# Fitting a minibinder to limonene-1,2-epoxide hydrolase

The surface this binder covers is a largely hydrophobic patch of strands and helices, bordered by loops, on limonene-1,2-epoxide hydrolase from Gammaproteobacteria. The binder is a helical protein of 63 residues. All structures and binding effects here are computed, and none is an experimental measurement.

Target sequence: MSLDRSFFESYYATYNSEAPEALAAFYADDVLFTSAQGTSTGKEAILQTYGWLISQFEDRMTPDSILIDGNRAAIEITDVFTARADVADFMGVSLKKGEQLTLKLCGIYTVENQKITEATIYAR

Starting binder: NLSFKERERRASKRFLKRVPGYEPDEDDEDLTFEKAIRIAKKHGAPHEDLKEFLAPRLAMIFF

The two are predicted to dock like this:
Amino acid sequence: MSLDRSFFESYYATYNSEAPEALAAFYADDVLFTSAQGTSTGKEAILQTYGWLISQFEDRMTPDSILIDGNRAAIEITDVFTARADVADFMGVSLKKGEQLTLKLCGIYTVENQKITEATIYAR
Amino acid sequence: NLSFKERERRASKRFLKRVPGYEPDEDDEDLTFEKAIRIAKKHGAPHEDLKEFLAPRLAMIFF
Repeated sequence: MSLDRSFFESYYATYNSEAPEALAAFYADDVLFTSAQGTSTGKEAILQTYGWLISQFEDRMTPDSILIDGNRAAIEITDVFTARADVADFMGVSLKKGEQLTLKLCGIYTVENQKITEATIYAR
Repeated sequence: NLSFKERERRASKRFLKRVPGYEPDEDDEDLTFEKAIRIAKKHGAPHEDLKEFLAPRLAMIFF
């Protein structure tokens, strides 16, 4: 199957649905995830981070631009976090329920057999 | 390729440059996100400025 934008539309819709088991199906078991923190192997690490993030925030990723070349993709993302509750000390700053933080990200993905095998995330 | 610590230091310095009263020539190789927030608060930075800094901090820690 050829990689097309519908794969990523489904992936981000699933991400935004807060359904960890459904999201897990998009990753290879040994997926490589690279960020500013380094590289992790395995989807459990990704899902653990995701679970923590959605416990604290409503997390909404919008793919602003999707560029695909073969089995690789470059995606520009607007990621909006909305606090689910008041937090007295979030990384040194208080947040009120409903306050939003917006991240601008770029993701580079490799997809094989309809599963993400590599993901590198950049903040812009 | 910059280390996480060096990226953290640079991002923190960029943020602090916008804080009135902060001396930007002060080099602190141990400057962290936590220290930058404390310094900004000490200089009376408003909540919205502190919140603006959280976004890149969150990105560098989790993404």

At the start, the binder's third helix lies along target F90, M91, V93, L95, E99, L101 and L103. Its second helix meets target G92 and V93, its first touches target Q37, and its last two residues reach toward target W52, L53 and F81. Each design modifies the running best, initially this starting binder.

## Design 1: K51F/F63E

What happens with phenylalanine at binder position 51 and glutamate at the C-terminus?

Prediction: Binding is expected to be far weaker, and the starting binder stays. Binder K51 lies against target L95 and L101 and forms a salt bridge with E99, while binder F63 nestles among target L53, M61, F81, L103, L105 and I121. The variant cannot be placed reliably. A charge in that oily pocket is probably costly, though either change could be responsible.

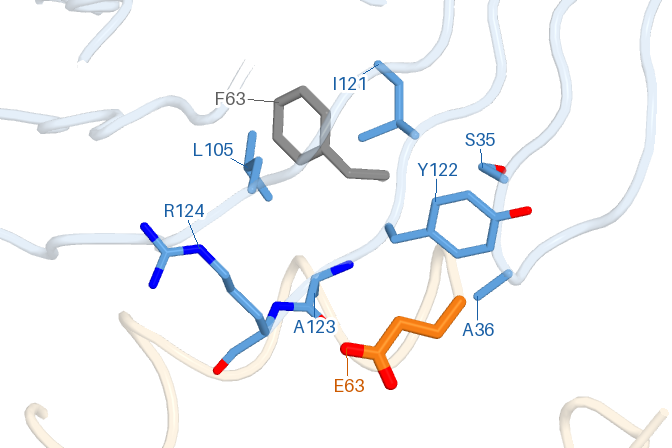
F63E laid onto the earlier design's pose near target A36, L105 and I121, with the old side chain gray, the new one orange and target residues blue. Throughout, dashed lines are the polar contacts of just the one model drawn; the text goes by what most predictions agree on, which may be fewer bonds.

## Design 2: I61E

How does glutamate fare at position 61, late in the binder's third helix?

Prediction: Modelled affinity is higher, and I61E joins the running best. Binder I61 touches target M91 and makes a backbone hydrogen bond to Q37; E61 keeps only the M91 contact. The contacts do not explain the gain, although glutamate generally suits a helix better than β-branched isoleucine does.

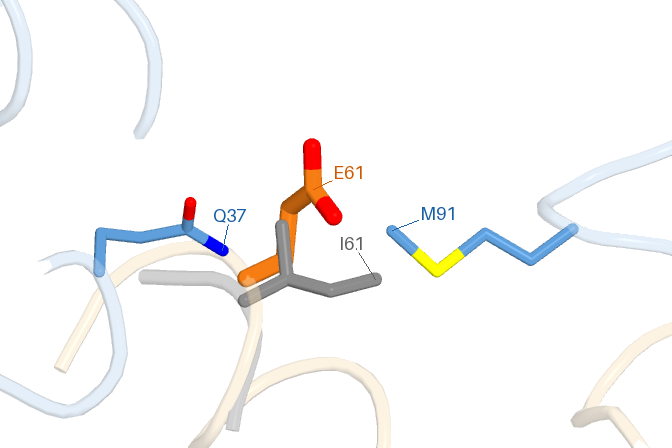
I61E beside target Q37 and M91.

## Design 3: K51Y/E61D

What if binder K51 becomes tyrosine and the new glutamate shortens to aspartate?

Prediction: The pair underperforms badly in silico and is dropped. With no dependable pose, the fate of the contacts with target M91, L95, E99 and L101 is unknown. Tyrosine cannot form lysine's salt bridge, and aspartate is a poorer helix former than glutamate, so both may contribute.

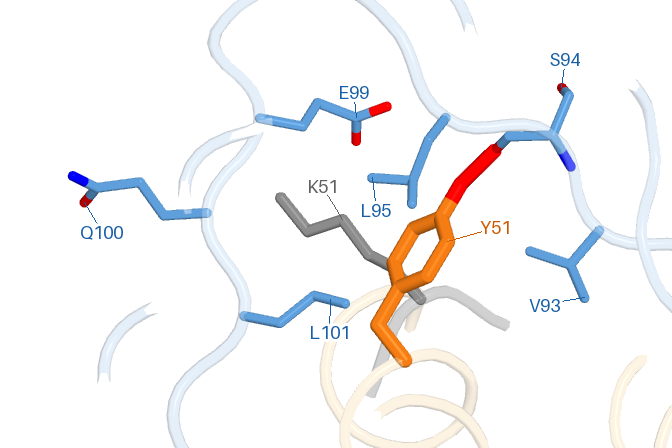
K51Y near target L95, E99 and L101.

## Design 4: A59R/F63N

How do two polar residues, arginine at binder position 59 and asparagine at 63, affect the fit?

Prediction: Computed binding is much weaker, so neither is kept. In the running best, binder A59 rests on target L103, which also lines the pocket around binder F63. The variant's placement is uncertain. Arginine may crowd a site that fits alanine, and asparagine may leave the pocket poorly filled.

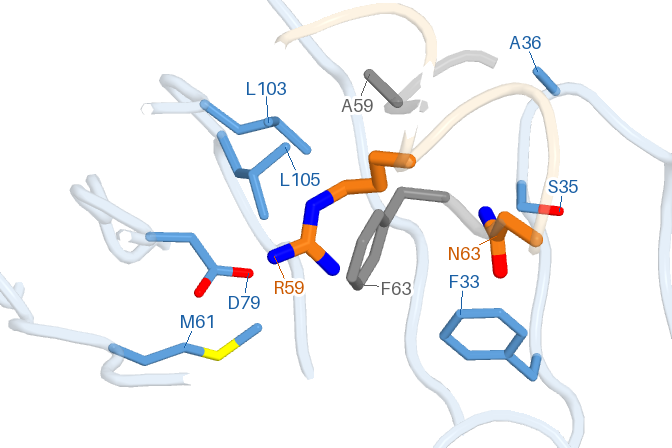
A59R/F63N laid onto the earlier design's pose, with target M61, L103 and L105.

## Design 5: I37M/K51F

Suppose methionine enters the binder's second helix while phenylalanine takes position 51: what follows?

Prediction: This design is far inferior by the score and is set aside. Binder I37 ordinarily touches target G92 and V93, and binder K51 pairs with target E99, but the variant yields no trustworthy contacts. Another loss with a ring at 51 casts suspicion on that change without clearing I37M.

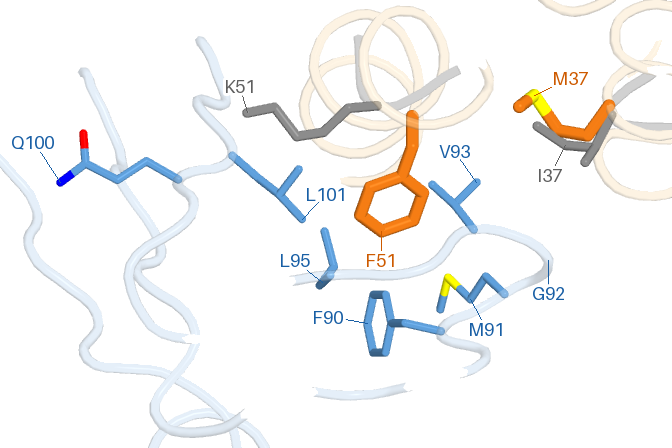
I37M/K51F laid onto the earlier design's pose, near target G92, V93, L95 and L101.

## Design 6: K51Y/A59K

What comes of tyrosine at binder position 51 together with lysine at 59?

Prediction: Expected affinity is much lower, and the running best stands. The model finds no convincing arrangement for the complex. Giving up the salt bridge to target E99 for a bulky ring could hurt, as could putting a long, charged side chain against target L103.

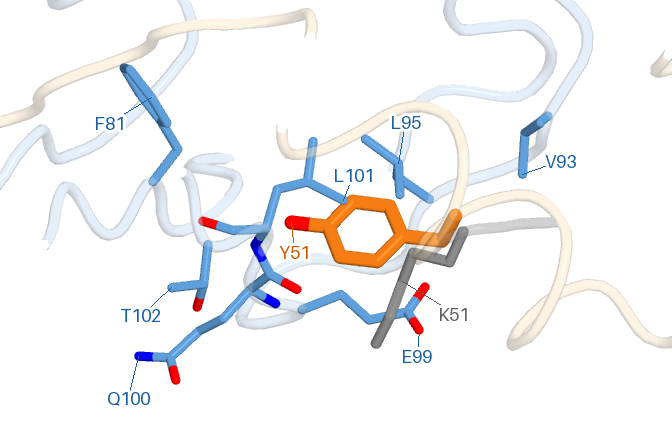
K51Y laid onto the earlier design's pose, beside target L95, E99 and L101.

## Design 7: K41H/F63W

How does the binder respond to histidine at 41 and a larger terminal ring?

Prediction: It underperforms in silico, and both changes are discarded. Binder K41, in the second helix, donates a hydrogen bond to the backbone of target G92, and binder F63 occupies the hydrophobic pocket. The new pose is unreliable. Histidine may be too short for that bond, or tryptophan too large for the pocket.

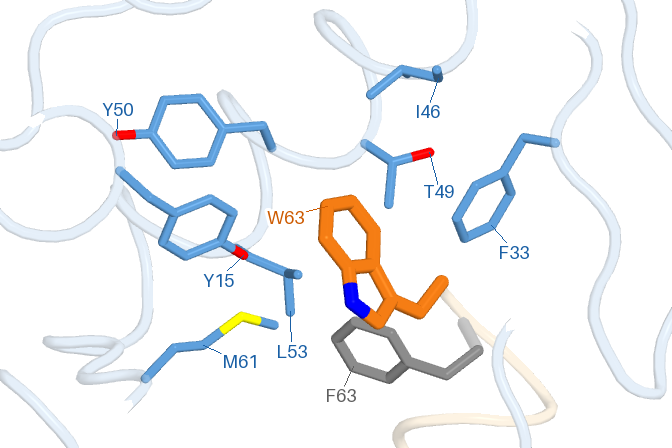
F63W with target Y15, F33, T49, L53 and M61.

## Design 8: L58I

Does it matter where the side chain branches at binder position 58?

Prediction: Modelled binding is about the same, so leucine stays. In the running best, L58 touches target F81, whereas I58 meets F90, M91 and L103. Elsewhere, binder A55 gains target L103 and binder F63 gains a backbone hydrogen bond to target S35, while binder E61 and F62 lose target M91 and L53, respectively. These shifts may cancel.

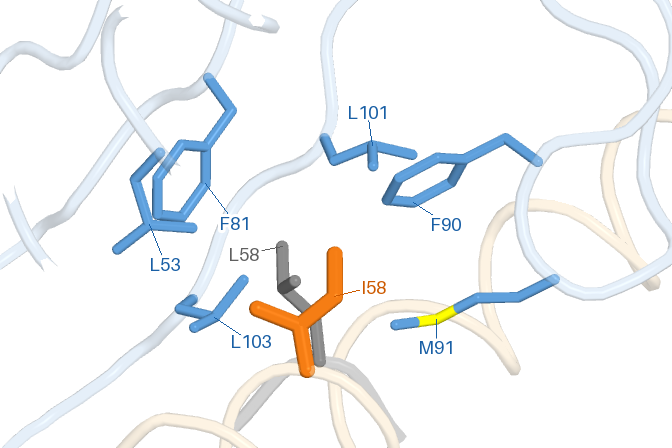
L58I among target F81, F90, M91 and L103.

## Design 9: D25E

What does lengthening an acidic side chain in a binder loop do?

Prediction: Computed affinity is essentially unchanged, and the change is not retained. Neither residue makes lasting contact with the target, and the charge is conserved, which plausibly explains the tie.

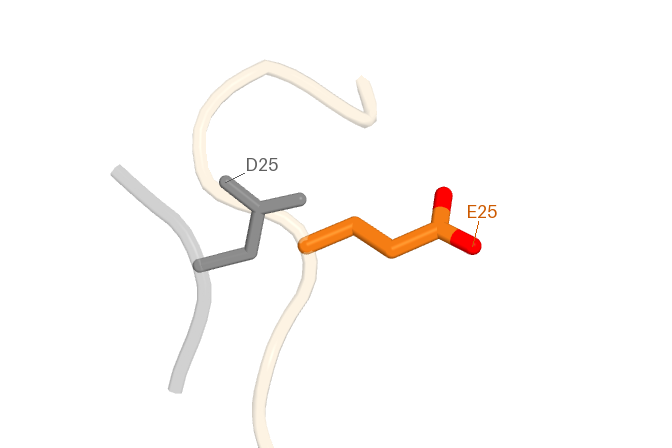
D25E, with no target residue close enough to draw.

## Design 10: L54E

What does glutamate do at position 54, midway along the binder's third helix?

Prediction: Binding comes out far weaker in the model, so leucine remains. Binder L54 sits against target V93, L95 and L101, and with E54 the binder has no well-defined position. This single change suggests that the site needs nonpolar surface, since those three side chains offer a carboxylate nothing to replace its water.

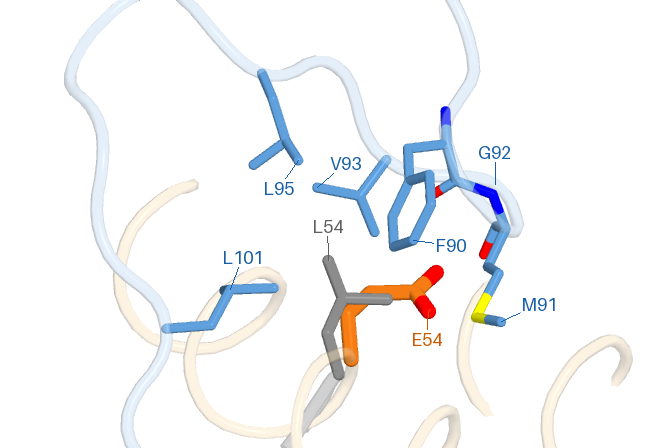
L54E laid onto the earlier design's pose, near target V93, L95 and L101.

## Design 11: K51R

How does arginine compare with lysine at binder position 51?

Prediction: The two are about level by the score, and the running best is unchanged. Arginine preserves the contacts with target L95 and L101 and the salt bridge to E99, and also leans against E99. Binder E48 no longer sits close to the like-charged target E99, but binder E61 loses target M91. Similar chemistry appears to do a similar job.

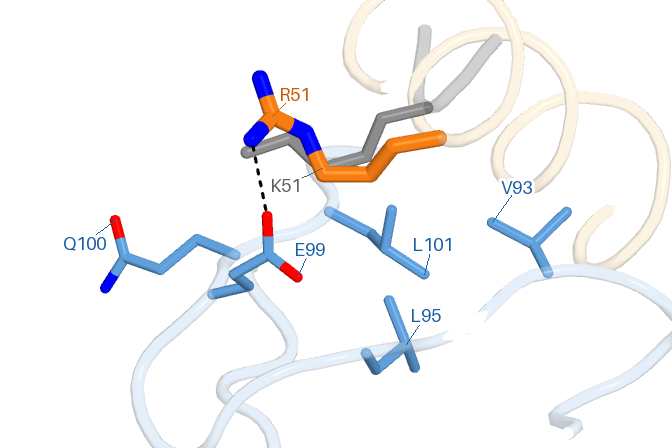
K51R beside target L95, E99 and L101.

## Design 12: K13R/K51L

What about leucine at 51, accompanied by arginine in the binder's first helix?

Prediction: The pair outperforms the running best in silico and replaces it. Binder L51 touches target E99 and L101, giving up the salt bridge and L95. Binder H47 and M60 stop resting against target E99 and A36, respectively, and the like-charge approach of binder E48 to target E99 disappears.

Position 13 has no persistent target contact before or after, so K51L is the likelier cause, though it is not isolated. The salt bridge is evidently dispensable here, which points to shape as a possible trouble with the earlier rings.

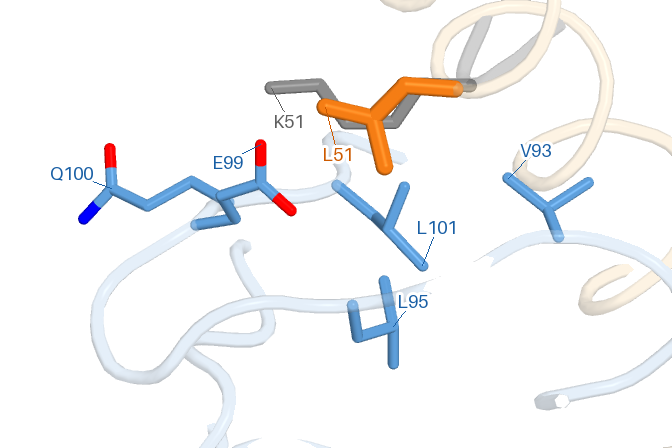
K51L near target L95, E99 and L101.

## Design 13: A59T

What is the effect of enlarging binder A59 to threonine?

Prediction: Modelled affinity is far lower, and alanine stays. T59 still touches target L103, and binder R7, F33 and L51 gain contacts. However, binder L54 loses target L101, binder F62 loses target T49, and binder R57 loses its hydrogen bond to the target M91 backbone. Even modest extra bulk may shift the helix, an idea consistent with the losses involving arginine and lysine here.

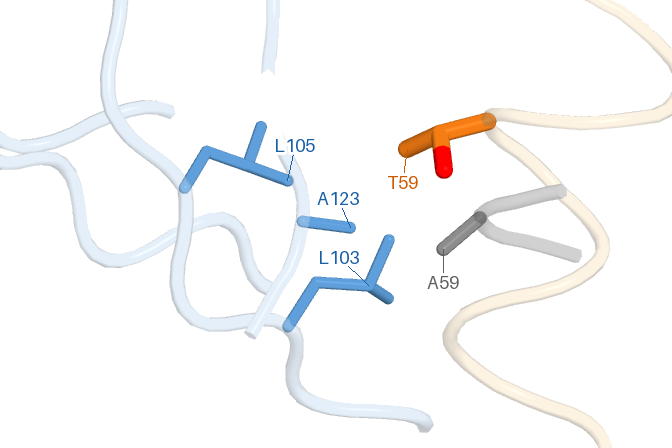
A59T beside target L103, L105 and A123.

## Design 14: I37R/R57M

What if the binder gains an arginine at 37 and trades the one at 57 for methionine?

Prediction: The result is inferior by the score and is not carried forward. Binder position 37 moves its contact from target V93 to G92. Binder M57 still touches target M91 but lacks arginine's hydrogen bond to its backbone, and binder F62 loses M91 altogether. Either change may loosen the hold on this loop.

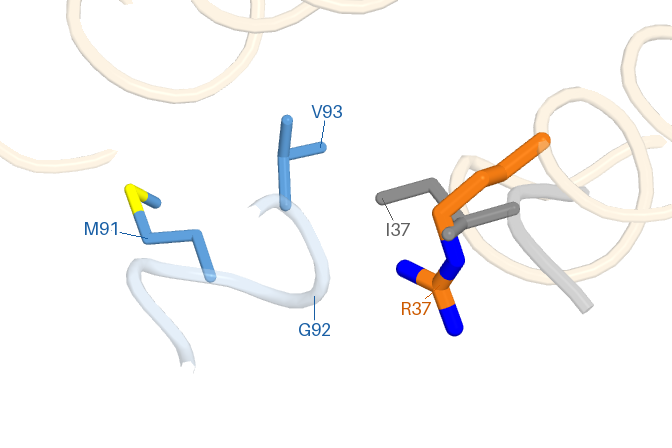
I37R near target M91, G92 and V93.

## Design 15: L58I

How does isoleucine at binder position 58 fare now that K13R/K51L is present?

Prediction: Expected binding is again about equal, and leucine is retained. L58 contacts target F81 and F90, whereas I58 only grazes these and M91, L101 and L103. Binder E61 also loses target M91. The contacts do not explain why this lighter fit carries no clear cost.

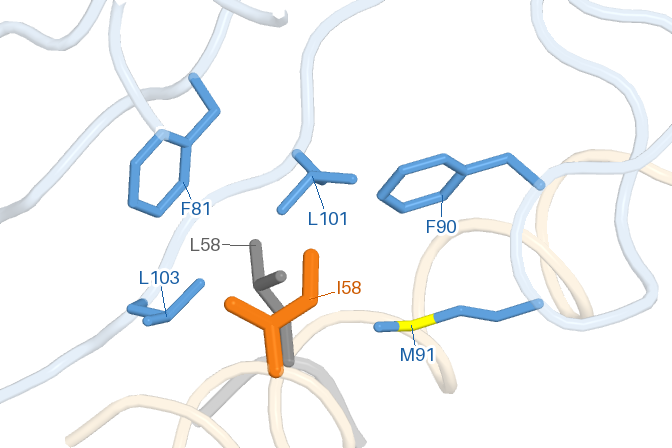
L58I with target F81, F90, M91, L101 and L103.

## Design 16: P56V/L58I

What happens when L58I comes with valine in place of the proline in the binder's third helix?

Prediction: Computed binding is far stronger, and this becomes the running best. Neither P56 nor V56 makes sustained contact with the target, but binder I58 now meets target F57 and F81, where L58 meets F81 and F90. Binder L54 gains target M91 as binder E61 loses it, and binder L51 leaves target E99. The backbone hydrogen bond to target Q37 passes from binder M60 to E61.

Because L58I alone is neutral on the same background, P56V makes the difference, by itself or in concert with I58. Proline lacks the amide hydrogen needed for helical hydrogen bonding, so replacing it plausibly lets the helix settle better against the target.

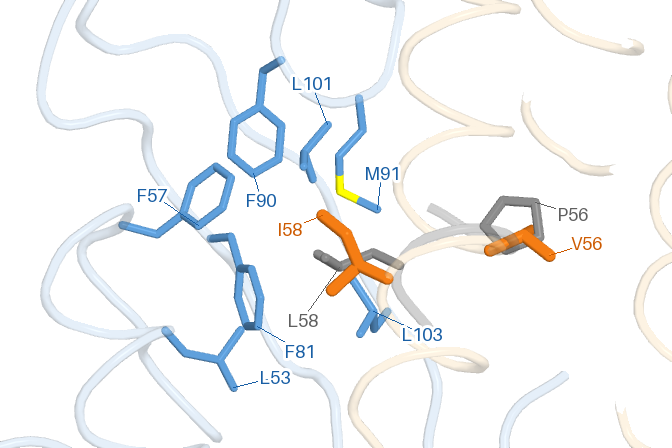
P56V/L58I with target F57, F81, F90 and M91.

## What this target wants from a binder

The best design overall carries K13R/K51L/P56V/L58I/I61E. Its predicted binding is far stronger than that of the starting binder, and its interface is modelled with confidence.

Final binder: NLSFKERERRASRRFLKRVPGYEPDEDDEDLTFEKAIRIAKKHGAPHEDLLEFLAVRIAMEFF

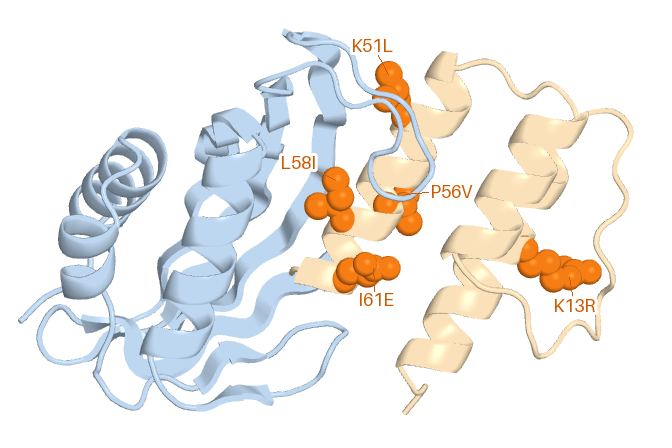
The whole final complex, with the target pale blue, the binder pale orange and side chains that differ from the start as orange spheres.

The predictions favor a hydrophobic face along the binder's third helix and tail. Binder L54 covers target F90, M91, V93 and L101, and binder I58 reaches target F57 and F81. Binder F62 lies against target T49, W52, L53 and M91, while binder F63 sits among target L53, M61, F81, L103 and L105. They also favor small alanine at binder position 59, glutamate at 61 and, on the evidence of paired changes, leucine at 51 and valine over proline at 56.

Around this core, the favored design keeps binder I37 against target G92 and V93. It also retains hydrogen bonds from binder K41 and R57 to the backbone of that target loop, and from binder H47 to target E99.

The clearest things to avoid in the binder, according to the model, are glutamate at 54 and threonine at 59. Aromatic rings at 51, long charged residues at 59, and polar or larger replacements for F63 also look unfavorable, though each appears only alongside another change.